Recognizing an acidic helical surface with a nanobody

A helical surface that mixes glutamates with small nonpolar residues poses a chemical problem: a partner must cover the nonpolar patches without paying too much to strip water from the charges between them. Here the surface belongs to a histidine phosphatase family protein from Actinomycetes, and the binder is a nanobody.

Target sequence: MEIDLERVRDVLDDGGAAAGTSRVLVDRLWPRGVRKDRLVHDRWDKDVAPSTELRTAFHGGDLGFEAFAERYRAELAESGAAEALLSAAREAGTERLSLLYAAADAEHNHALVLREVLEETQGSRDA

Starting nanobody: QVQLQESGGGLVQPGGSLRLSCAASGFTISNHIMYWVRQAPEKGLEWVSTIYPRNGYTYYKDSVKGRFTVSRDNAKNTLYLQMNSLKPEDAAQYYCAKDGGSGPRIGKLNISRGQGTQVTVSS

The two are predicted to dock like this:
């Protein structure tokens, strides 16, 4: 399945994704200042988001993006949450998975790391 | 049928080494996320390491990082855990586990695991 990223603020009030696309919010917290009726999404998956400790360390400046990404990948490897997300999307017949994220920095955010993990995970499903 | 059989456990002194093996049948290990997990008496199931399919990227619990190494031999369909510099807190029943199963839960997934192999660390 195709995996894309969309920033929450870029898709507000758009009526939802095209057919065959599933939009999943991958932030732990609901985006600040966004009413729920403005963000059409199929699922809110908090379990794939970075831990509060890791998010705080990164946004507080104690951790650079590379160190953050390494720790976040380890969290996902421990929890199996990325595989659980893919399994749910496949059971729903999803053709395109769109990861919704709130962060303003499109180059240094957790959704980029999650996409990489998901692509690594689905490249394994031969059986 | 998916089957996993762990072996290689035993008694070692602190600082010692062991190599655990996990013989798999009924599936190809390089096509699945594989885990090592452990359980000490009166404790829950604890994650130790993950190896991703095909690319073989590996991840470890912080307390074992640098001491443990997961690997696999695809020709033998066997997963390994090399454990060095063993500590008393590493003593547990060790299991290898496959993604996607009806067995016990680790994190957000139900896994398939074998019967386990006992690792005991004492002087």
């Amino acid at each position: 399945m195709e995996i894309d990223l969309e920033r929450v603020r870029d898709v507000l009030d758009d009526g939802g994704a095209a057919a065959g696309t599933s939009r999943v919010l991958v932030d732990r917290l609901w985006p600040r200042g966004v009413r729920k009726d403005r963000l059409v999404h199929d699922r809110w998956d908090k379990d794939v988001a970075p831990s509060t400790e890791l998010r705080t360390a990164f946004h507080g400046g104690d951790l650079g993006f590379e160190a953050f990404a390494e720790r976040y990948r380890a969290e996902l490897a421990e929890s199996g949450a990325a595989e659980a997300l893919l399994s749910a999307a496949r059971e729903a017949g999803t053709e395109r998975l769109s990861l919704l994220y709130a962060a303003a920095d499109a180059e240094h955010n957790h959704a980029l790391v999650l996409r990489e993990v998901l692509e690594e995970t689905q490249g394994s499903r031969d059986a | 049928q998916v089957q996993l059989q762990e072996s290689g456990g035993g008694l070692v002194q602190p600082g010692g080494s062991l190599r655990l093996s996990c013989a798999a049948s009924g599936f190809t290990i390089s096509n699945h996320i594989m885990y090592w997990v452990r359980q000490a008496p009166e404790k829950g199931l604890e994650w130790v390491s993950t190896i991703y399919p095909r690319n073989g990227y590996t991840y470890y619990k912080d307390s074992v990082k640098g001491r443990f190494t997961v690997s696999r031999d695809n020709a033998k369909n066997t997963l390994y855990l090399q454990m060095n510099s063993l500590k008393p807190e590493d003593a547990a029943q060790y299991y290898c586990a496959k993604d996607g199963g009806s067995g016990p839960r680790i994190g957000k997934l139900n896994i398939s695991r074998g019967q386990g192999t006992q690792v005991t660390v004492s002087s």

All structures and binding effects here are inferred by computation, not observed. Residues are numbered sequentially along each chain, without an antibody numbering scheme. Each round makes one mutation in the parent, the best design so far.

1. The mutation p.Asn31Asp alters a CDR1 residue that only grazes target Ser124, Arg125 and Asp126. Modeling suggests that it loosens binding, so the parent stays. The variant cannot be placed reliably, though added negative charge may suit this acidic surface poorly.

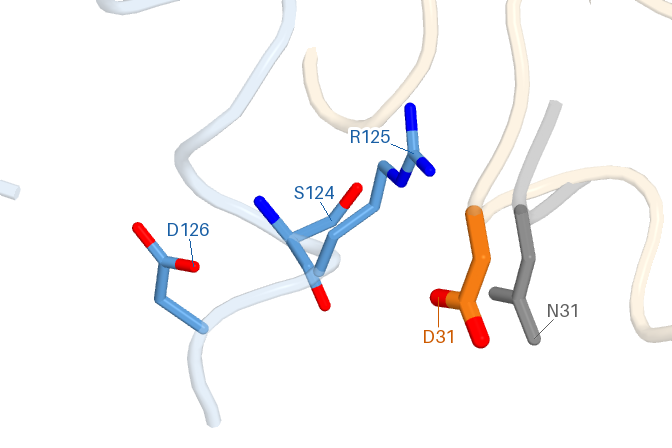
The p.Asn31Asp site, with the old side chain gray, the new one orange, and target Ser124, Arg125 and Asp126 blue. Each close-up shows one of several predicted models, with close polar atoms joined by dashes; the text follows the consensus of the predictions, so the two can differ.

2. In CDR2, p.Arg54His replaces an arginine that brushes target Gly123 and Ser124. Following the mutation, predicted binding is severely impaired, and the arginine is retained. No dependable pose emerges, and such faint original contacts do not explain so large a loss.

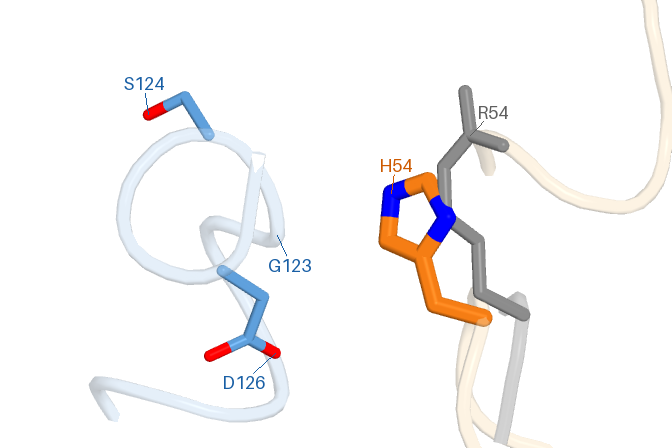
The p.Arg54His site with target Gly123, Ser124 and Asp126.

3. The mutation p.Tyr57Trp enlarges a CDR2 ring resting on target Glu120. Introduce it and predicted binding improves, giving a new parent. Tryptophan lies against target Arg73, Glu116 and Val117, so its broader face probably helps by bridging two helices.

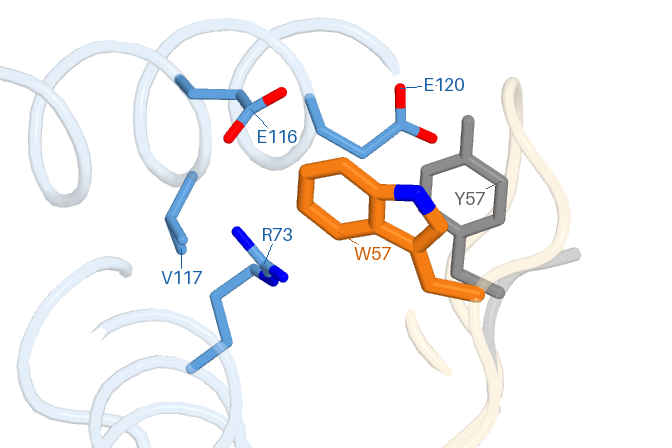
The p.Tyr57Trp site with target Arg73, Glu116, Val117 and Glu120.

4. In CDR2, p.Pro53Asn replaces a proline touching target Ser124. Relative to the parent, it makes an equivalent binder by prediction and is not kept. Asparagine adds a hydrogen bond to that serine while binder Leu109 loses contact with target Ala84, changes that may cancel.

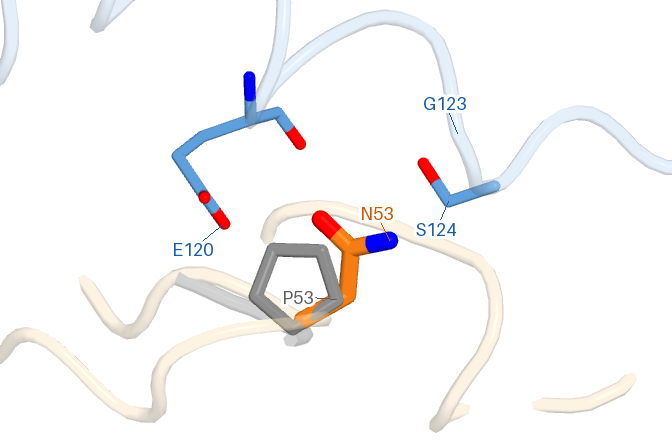
The p.Pro53Asn site with target Glu120, Gly123 and Ser124.

5. The mutation p.Arg54Tyr replaces an arginine that now lies against target Glu120, forming a salt bridge and a backbone hydrogen bond. The variant is predicted to bind far worse and is dropped. Its placement is uncertain, but tyrosine, like histidine, presumably cannot supply arginine's flexible reach and positive charge.

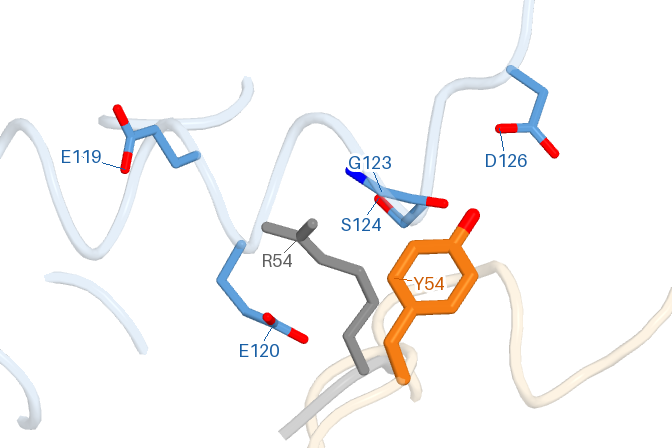
The p.Arg54Tyr variant laid onto the parent's pose, with target Glu119, Glu120, Gly123, Ser124 and Asp126.

6. In CDR1, p.Tyr35Phe removes the hydroxyl from a ring that skims target Ala77 and Gly80. By prediction it is a wash, and tyrosine stays. Phenylalanine still skims the alanine, and the backbone of binder Asn31 gains a hydrogen bond to target Ser124. The hydroxyl seems dispensable in this parent.

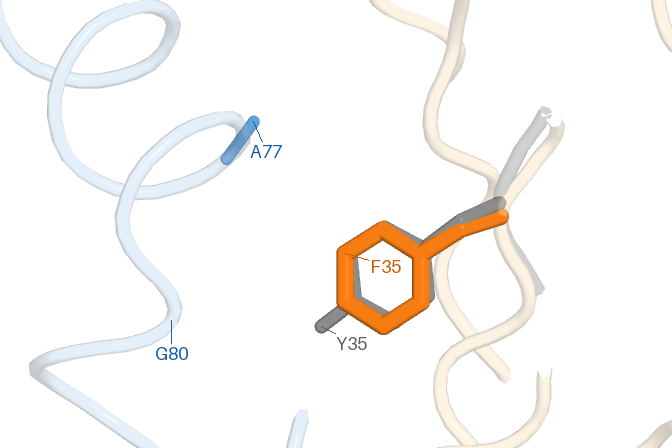
The p.Tyr35Phe site with target Ala77 and Gly80.

7. The mutation p.Leu109Ile reshapes a CDR3 side chain seated on target Gly80, Glu83 and Ala84. The modeled complex suggests tighter binding, and the mutation is carried forward. Isoleucine keeps only the first two contacts, which does not explain the gain; branching nearer the backbone may steady the loop.

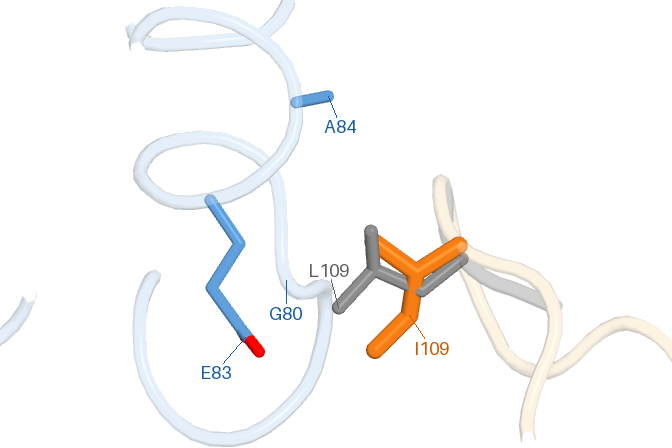
The p.Leu109Ile site with target Gly80, Glu83 and Ala84.

8. In CDR1, p.Ile33Val shortens a residue that touches target Glu83 and Thr121 and hydrogen-bonds through its backbone to target Ser124. The resulting complex shows improved predicted binding, and the variant becomes the parent. Valine retains only the threonine contact. Binder Ile109 now reaches target Ala84, while binder Pro53 leaves target Ser124, so the smaller residue may let the interface settle differently.

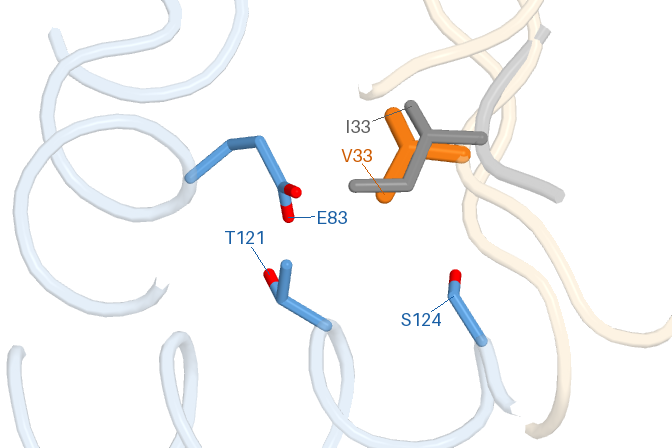
The p.Ile33Val site with target Glu83, Thr121 and Ser124.

9. The mutation p.Pro53Gly removes a ring now resting on target Glu120. Introduce it and the result is a predicted decline in binding, so proline remains. Glycine merely grazes target Ser124, although binder Asn31 gains a main-chain hydrogen bond with target Arg125. Since asparagine is tolerated in an earlier parent, the cost probably reflects glycine's flexibility or missing side chain.

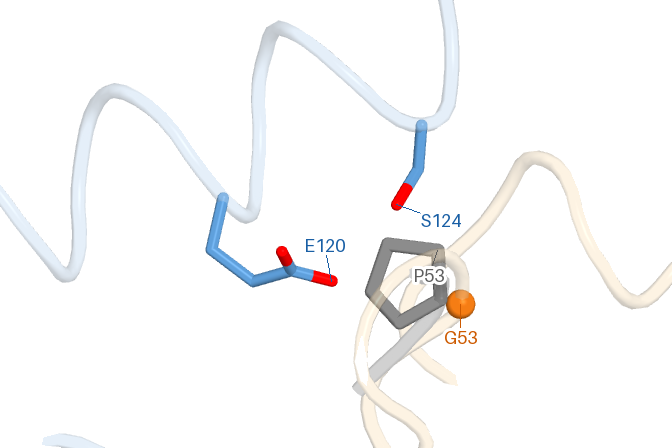
The p.Pro53Gly site with target Glu120 and Ser124.

10. In CDR2, p.Tyr59Leu replaces a ring spanning target Glu70, Arg73, Ala74 and Ala77. Relative to the parent, it makes a much poorer predicted binder and is discarded. Leucine reaches only the arginine. Binder Thr50 loses its hydrogen bond to the backbone of target Ala77, and binder Tyr52 loses target Ala77 and Val117. Despite a salt bridge gained between binder Lys65 and target Glu70, the surrounding interface appears to loosen.

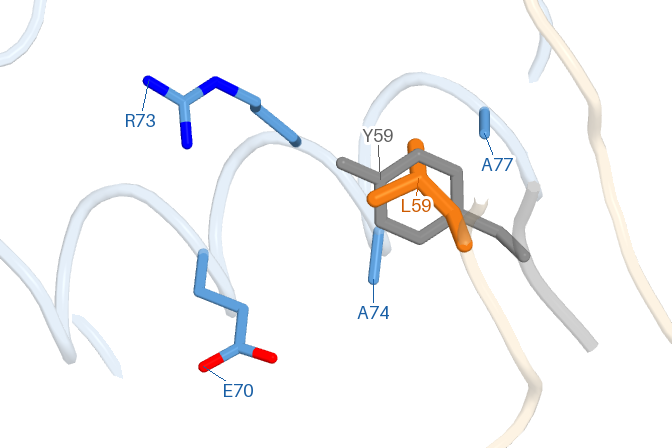
The p.Tyr59Leu site with target Glu70, Arg73, Ala74 and Ala77.

11. The mutation p.Gly107Thr adds a side chain where CDR3 lightly meets target Ser79. The variant is expected to bind far worse, so glycine stays. Threonine makes no lasting target contact, and binder Lys108 loses its salt bridge to target Asp47 and its main-chain bond to target Ser79. The backbone of binder Gly100 gains a hydrogen bond to target Glu83, but threonine probably distorts the loop.

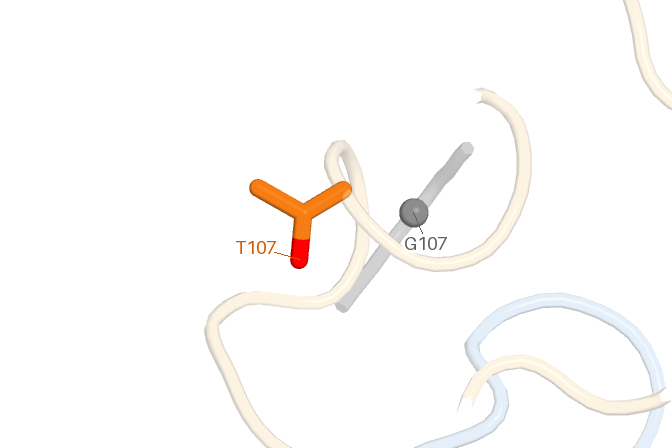
The p.Gly107Thr site with the parent laid onto the variant's pose and no target residue near enough to draw.

12. With p.Tyr59Trp, a larger ring replaces the one covering target Glu70, Arg73, Ala74 and Ala77. It is predicted to be a major setback and is not kept. All these contacts persist, and binder Arg54 gains a salt bridge to target Glu119, leaving the loss unexplained. Taken with leucine, this suggests a requirement for tyrosine's particular shape or hydroxyl.

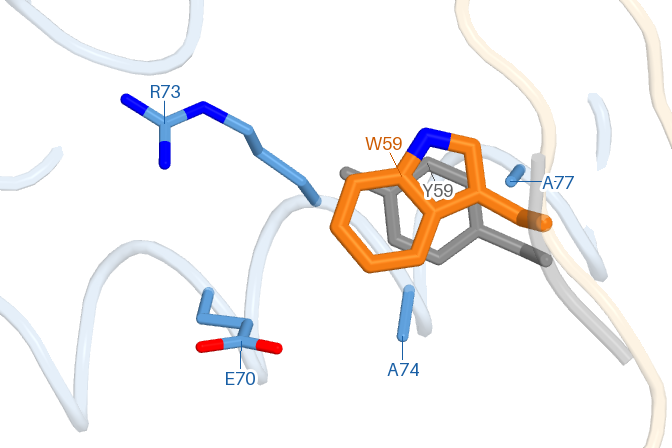
The p.Tyr59Trp site with target Glu70, Arg73, Ala74 and Ala77.

13. In CDR3, p.Lys108Ser replaces a lysine that touches target Asp47, Ser79 and Ala81, forming a salt bridge with the first and a main-chain hydrogen bond with the second. The modeled complex suggests essentially unchanged binding, and the parent stands. Serine preserves the main-chain bond and the alanine contact, implying that the salt bridge contributes little.

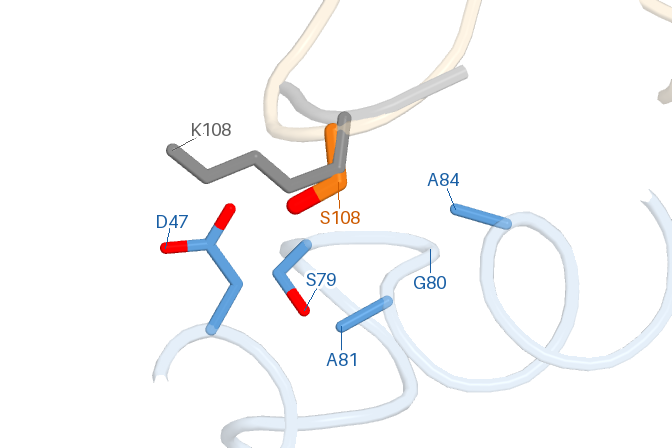
The p.Lys108Ser site with target Asp47, Ser79, Gly80, Ala81 and Ala84.

14. The mutation p.Tyr52Leu removes a CDR2 ring lying across target Ala77, Val117 and Glu120. Following it, computed binding is greatly impaired, and tyrosine is retained. The variant has no trustworthy pose; leucine may be too small to span both helices.

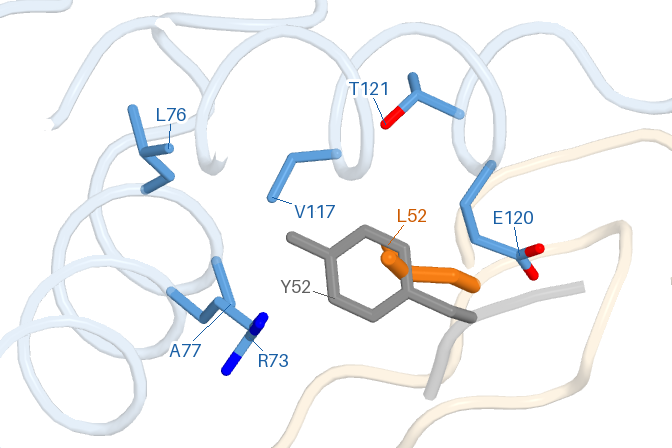
The p.Tyr52Leu site with target Arg73, Leu76, Ala77, Val117, Glu120 and Thr121.

15. In CDR3, p.Gly100Lys adds a charge at a position without stable target contact. Introduce it and predicted binding declines, leaving the parent in place. The lysine sits near target Arg90, suggesting local repulsion even on a largely acidic surface.

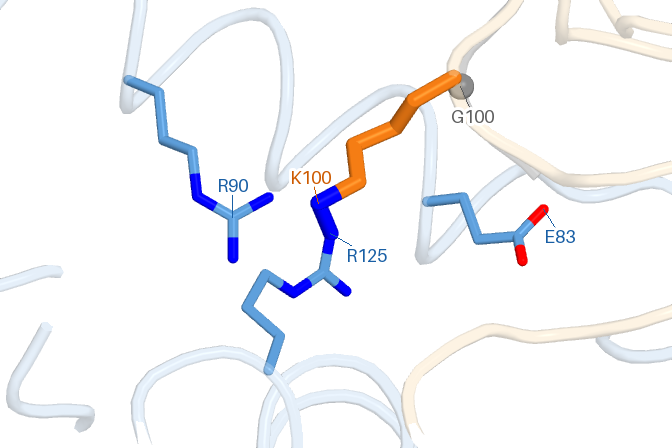
The p.Gly100Lys site with target Glu83, Arg90 and Arg125.

16. The mutation p.Asp99Leu replaces a CDR3 aspartate lying against target Glu83. Relative to the parent, it makes a better predicted binder and is kept. Leucine maintains the contact, and the gain probably comes from relieving repulsion between two carboxylates.

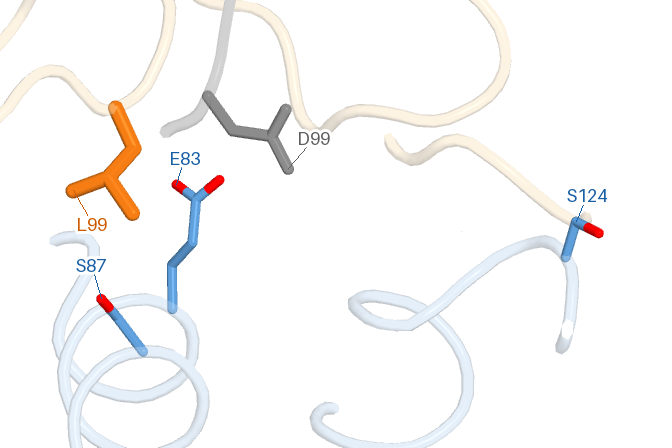
The p.Asp99Leu site with target Glu83, Ser87 and Ser124.

The best design overall is p.Ile33Val/p.Tyr57Trp/p.Asp99Leu/p.Leu109Ile. It is predicted to bind far better than the starting nanobody, with a confidently modeled interface.

Final sequence: QVQLQESGGGLVQPGGSLRLSCAASGFTISNHVMYWVRQAPEKGLEWVSTIYPRNGWTYYKDSVKGRFTVSRDNAKNTLYLQMNSLKPEDAAQYYCAKLGGSGPRIGKINISRGQGTQVTVSS

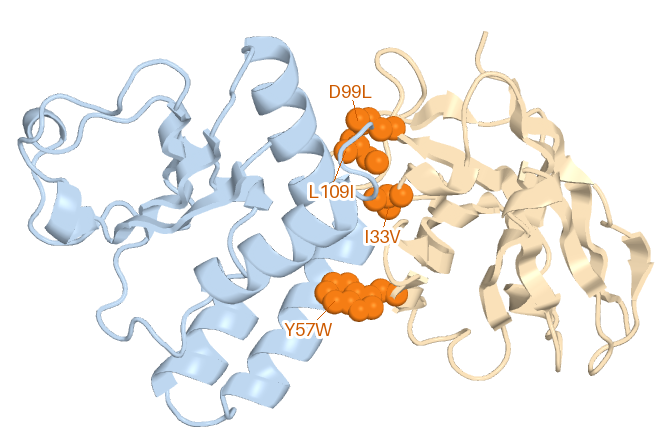
The final complex, with the target pale blue, the binder pale orange, and side chains that differ from the start as orange spheres.

The predictions favor an aromatic CDR2 laid across two target helices. Binder Tyr52 covers target Ala77, Val117 and Glu120, binder Trp57 reaches from target Arg73 to Glu120, and binder Tyr59 covers target Arg73, Ala74 and Ala77, hydrogen-bonding to the arginine. Binder Trp47 and Thr50 also hold target Ala77, although neither is varied.

Around target Gly80, Glu83, Ala84 and Thr121, the models prefer aliphatic side chains: binder Val33, Leu99 and Ile109. They also favor keeping binder Arg54 and Gly107, while at binder position 108 the backbone hydrogen bond seems to matter more than the charge. In the binder, they disfavor leucine at 52 or 59, tryptophan at 59, histidine or tyrosine at 54, glycine at 53, threonine at 107 and aspartate at 31. Charge appears best matched locally, with no acid beside target Glu83 and no base beside target Arg90.